# Side-chain edits to a minibinder against a Rickettsieae DUF6314 family protein

This site on a DUF6314 family protein from Rickettsieae poses a mixed chemical problem. Its strands present backbone groups available for hydrogen bonding, while aromatic and aliphatic side chains lie among lysines and arginines. A binder must cover the nonpolar surface while accommodating these polar groups. All structures and binding outcomes here are in silico predictions from a model of the interface, not measurements.

Target sequence: MIHIFYNLVGTYTITRILGNYGIAKGMAYFIEYKEPLYSKYPCILYREELDVKYYGNTNKVRAVKEYLYSLEQSKIVKYFVNENNHALFYLMHFISGSPCKAEAIHQCNLDIYQASYIFLNEDAFDLSYKILGPNKDYTIKTSFIRLCA

Starting 92-residue binder: GIEEIIKDILGIVYLVFENPEFQAEDTPDYSVIKKVKIEKESENSAIVTVTLRVRDRSDNKLVKAGRAIFRVIVDDDGLITVEQLSEEPLNN

In the starting complex, binder strand 4 pairs with target K60, R62 and V64, while helix 1 and the following loop cover adjacent side chains. Each variant is compared with the working design, the best one up to that point.

## 1. G66H

Binder G66, in strand 3, has no persistent contact with the target. Computed binding goes up with G66H, which joins the working design. The histidine also lacks a steady partner, and binder E18 loses its hydrogen bond to target Y67, so the contacts do not explain the gain. Replacing a flexible glycine may stabilize the strand.

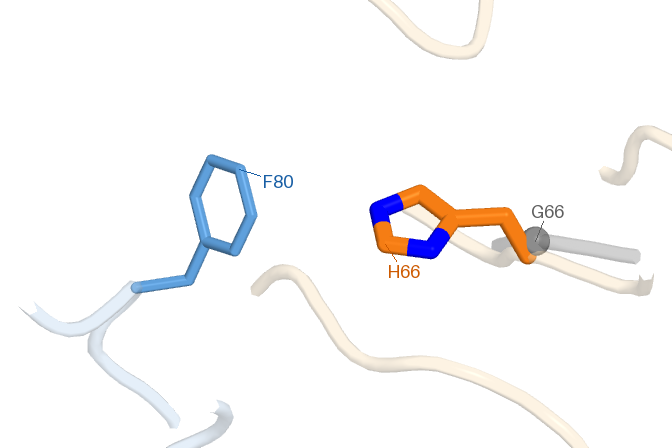
G66H near target F80, with the old residue in gray, the new one in orange and the target in blue. These views use one predicted model apiece and draw its polar contacts as dashes; the text goes by what most predictions agree on, which may be fewer bonds.

## 2. L79V

L79V shortens a strand 4 side chain that rests against target K60. The edit is predicted to be tolerated, without benefit, and is not kept. Valine still reaches K60, suggesting that this contact does not need leucine's length.

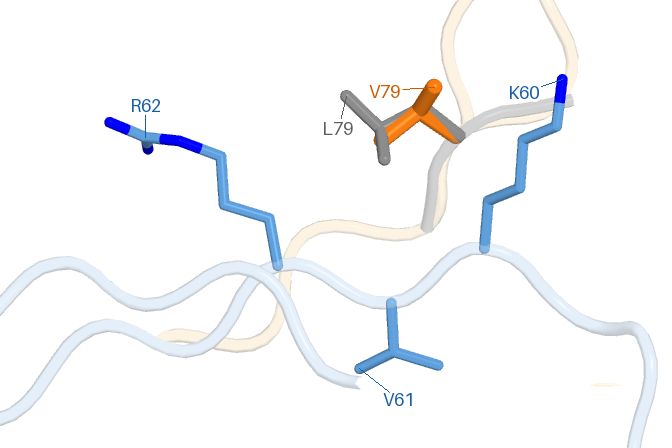
L79V with target K60, V61 and R62.

## 3. V82N

Binder V82, in strand 4, forms backbone hydrogen bonds with target R62 and V64. V82N is predicted to be severely damaging, and valine stays. The variant cannot be placed reliably on the target. Asparagine is polar and favors strands less than valine does, so it may undermine the pairing.

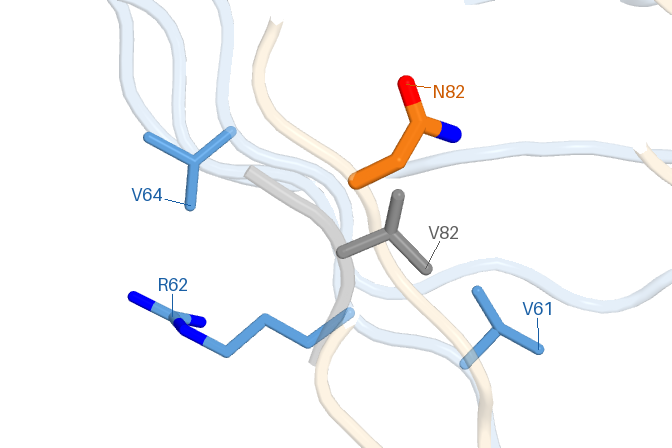
V82N overlaid on the earlier design's pose, with target V61, R62 and V64.

## 4. N19K

N19K adds a positive charge at a loop position that only grazes target K65 and Y113. Computed binding is essentially unchanged, and the edit is set aside. The lysine lies near the like-charged target K65, and contacts elsewhere with target Y67, V81 and N82 disappear, apparently at little net cost.

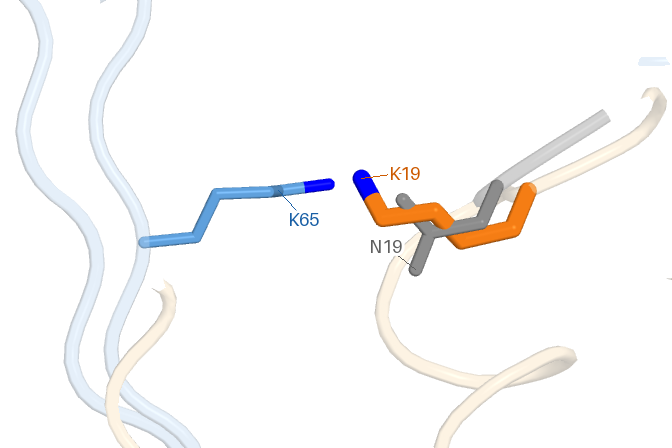
N19K beside target K65.

## 5. F17I

Binder F17, in helix 1, lies against target A63, V64 and K65, and its backbone hydrogen-bonds to target K65 and Y67. F17I underperforms in silico and is dropped. Isoleucine preserves the hydrogen bonds and the K65 contact but loses A63 and V64, probably because its branched side chain has less reach.

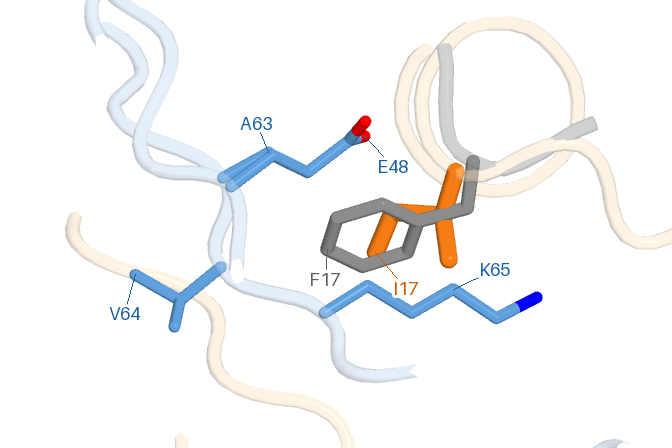
F17I with target E48, A63, V64 and K65.

## 6. G78I

G78I adds bulk in strand 4, where glycine makes only marginal contact with target K60. The variant is predicted to bind worse, so glycine remains. Isoleucine engages K60 no more closely, leaving the loss unexplained by contacts. The local backbone may prefer glycine's conformational freedom.

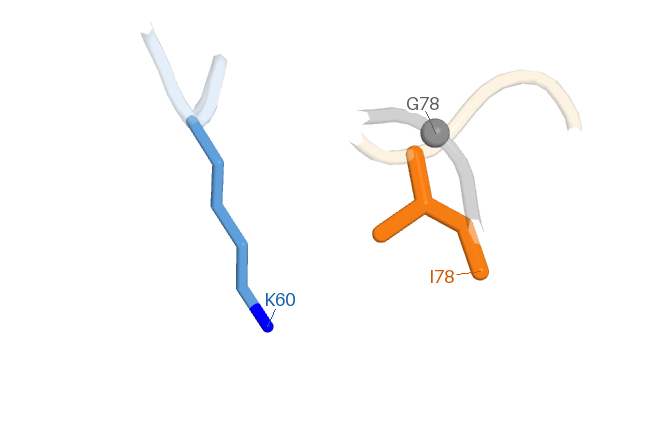
G78I near target K60.

## 7. K64N

Binder K64, in strand 3, brushes target C108 and N109. K64N leaves computed binding about level and is not adopted. Asparagine makes the same light contacts, and binder V54 now meets target N109. The positive charge appears dispensable here.

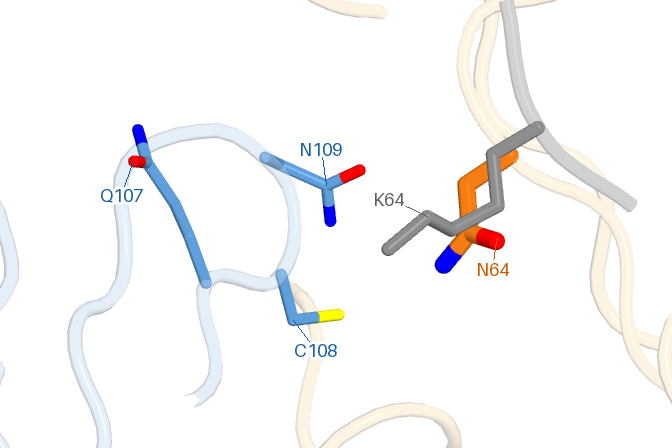
K64N with target Q107, C108 and N109.

## 8. F17Q

F17Q substitutes an amide for the helix 1 ring that covers target A63, V64 and K65. The edit is predicted to be neutral, and the working design keeps phenylalanine. Glutamine touches A63 and K65 and hydrogen-bonds to the backbone of V64. Taken with F17I, this suggests that reaching this stretch of target strand matters more than aromaticity.

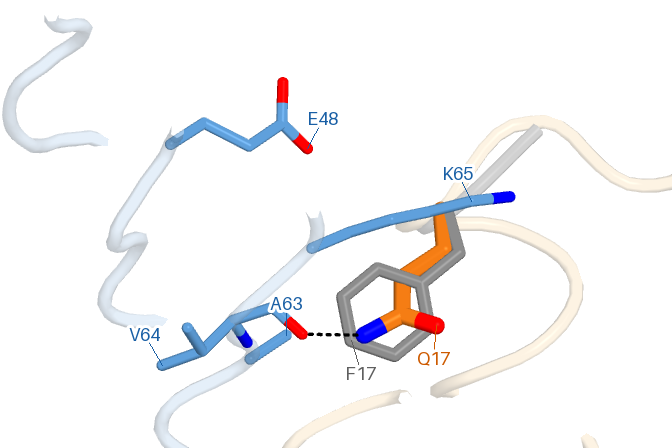
F17Q with target E48, A63, V64 and K65.

## 9. E18P

Binder E18, just after helix 1, forms a salt bridge with target R16 and touches target Y129 and I140. E18P outperforms the working design in silico and is carried forward. Proline gives up the salt bridge, retains Y129 and I140, and gains a backbone hydrogen bond to target K65. Binder F17 loses its backbone bonds to target K65 and Y67, while binder I9 picks up target V61. The rigid, nonpolar ring may hold the loop in a shape that suits this hydrophobic patch.

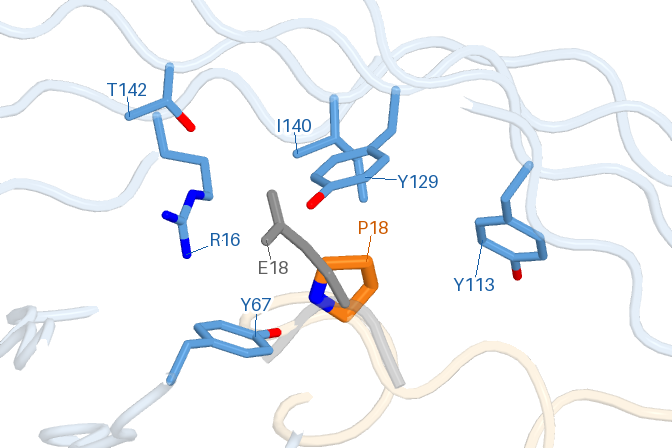
E18P among target R16, Y67, Y113, Y129 and I140.

## 10. K64D

K64D reverses the charge of the strand 3 lysine, which now leans on target C108. Computed binding goes down sharply, and the edit is rejected. Aspartate contacts target N109 instead, and the interface shifts elsewhere, with binder P18 exchanging target I140 for F89. Since asparagine is tolerated in the earlier design, the negative charge is the likelier problem, perhaps through repulsion from target D111.

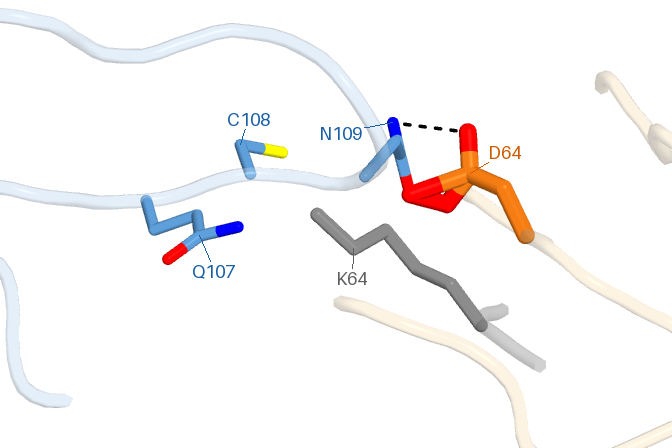
K64D with target Q107, C108 and N109.

## 11. E87Q

Binder E87, in strand 4, makes a salt bridge with target K65, touches target F80 and has a backbone hydrogen bond to target N82. E87Q is predicted to be damaging and is not retained. Glutamine keeps the F80 and N82 contacts and adds a backbone bond to target V81, which seemingly cannot make up for the missing salt bridge.

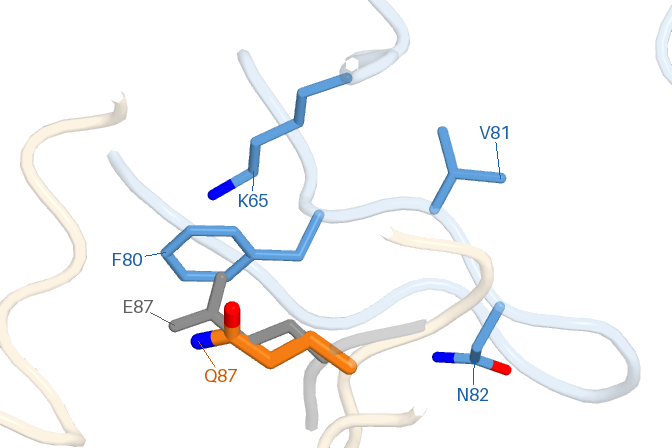
E87Q with target K65, F80, V81 and N82.

## 12. P20N

In the loop after helix 1, binder P20 sits against target Y113. With P20N, the binder is predicted to bind far worse, so proline stays. Asparagine hardly reaches Y113. Losing both the ring's nonpolar contact and its restraint on the loop could account for the drop.

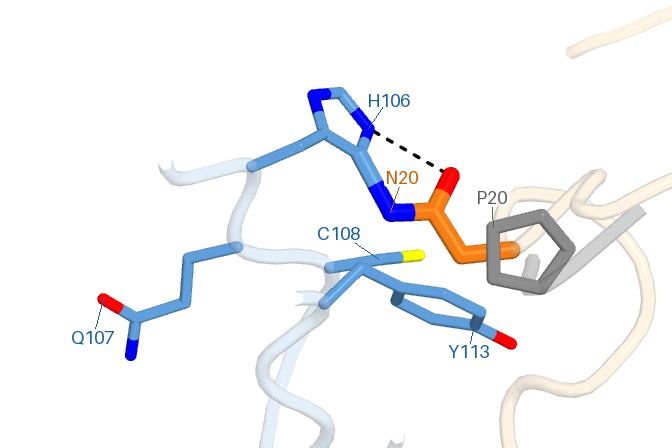
P20N with target H106, Q107, C108 and Y113.

## 13. A24T

A24T enlarges a loop residue that skims target K136. Predicted binding is much the same, and the working design is unchanged. Threonine makes only glancing contacts with target N109, D111 and K136, which suggests a peripheral position with some spare room.

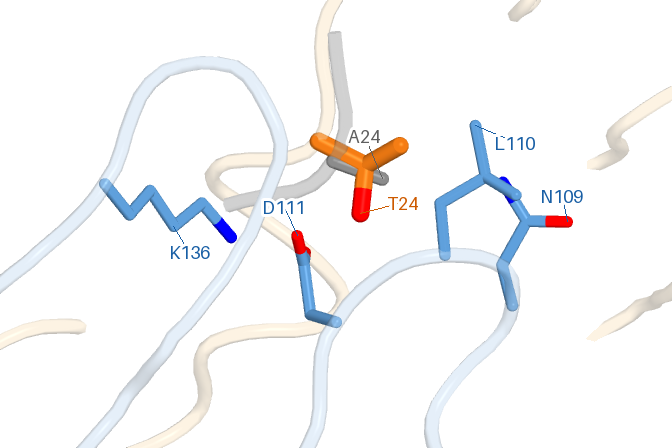
A24T with target N109, L110, D111 and K136.

## 14. E21P

Binder loop residue E21 hydrogen-bonds to target H106 and lies against target C108. E21P underperforms by a wide margin in silico and is discarded. Proline loses both interactions and makes only faint contact with target K136, while binder I9, L15 and P18 also shed contacts. The missing polar group and a constrained backbone may both contribute.

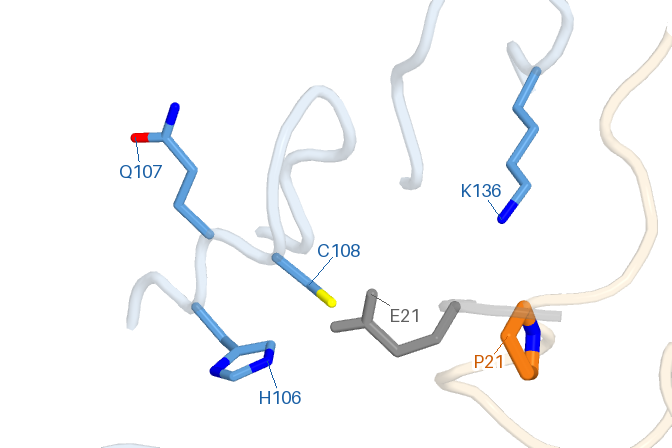
E21P with target H106, Q107, C108 and K136.

## 15. I80T

Binder I80, in strand 4, contacts target N59 and pairs with the backbone of target K60 and R62. Computed binding goes down with I80T, and isoleucine is kept. Threonine maintains the pairing but loses N59, suggesting that the larger nonpolar side chain contributes beyond the backbone bonds.

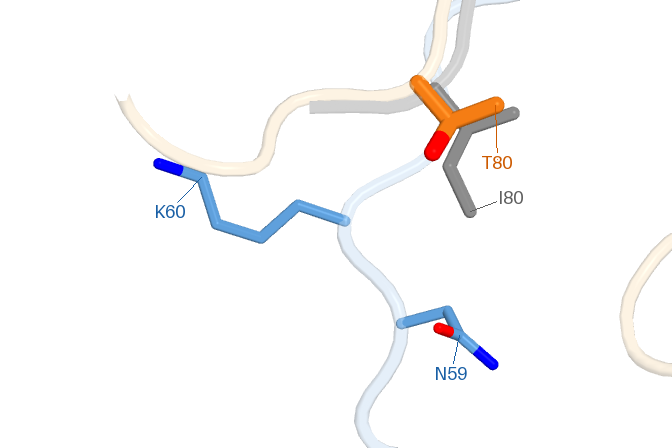
I80T with target N59 and K60.

## The final design and the target's preferences

The best design overall is G66H + E18P, which is predicted to bind far better than the starting binder and has a confidently modelled interface.

Final sequence: GIEEIIKDILGIVYLVFPNPEFQAEDTPDYSVIKKVKIEKESENSAIVTVTLRVRDRSDNKLVKAHRAIFRVIVDDDGLITVEQLSEEPLNN

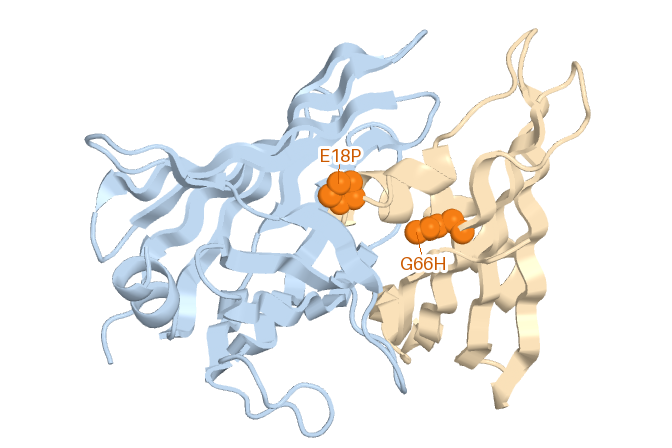
The final complex, with the target in pale blue, the binder in pale orange and the G66H + E18P side chains as orange spheres.

The predictions favor a binder strand paired with target K60, R62 and V64, with nonpolar, strand-forming residues at binder positions 80 and 82 and an acidic residue at 87 to meet target K65. In helix 1, position 17 does best with a side chain that reaches target A63 and V64, as phenylalanine and glutamine do. The following loop favors proline at 18 against target Y129 and I140, proline at 20 against target Y113, and glutamate at 21 for target H106. Histidine is preferred to glycine at binder position 66, for reasons the contacts do not reveal.

The predictions allow some latitude at binder positions 19, 24 and 79. They argue against small polar replacements at 80 and 82, isoleucine at 17 or 78, aspartate at 64, neutralizing 87, removing the proline at 20 and introducing one at 21.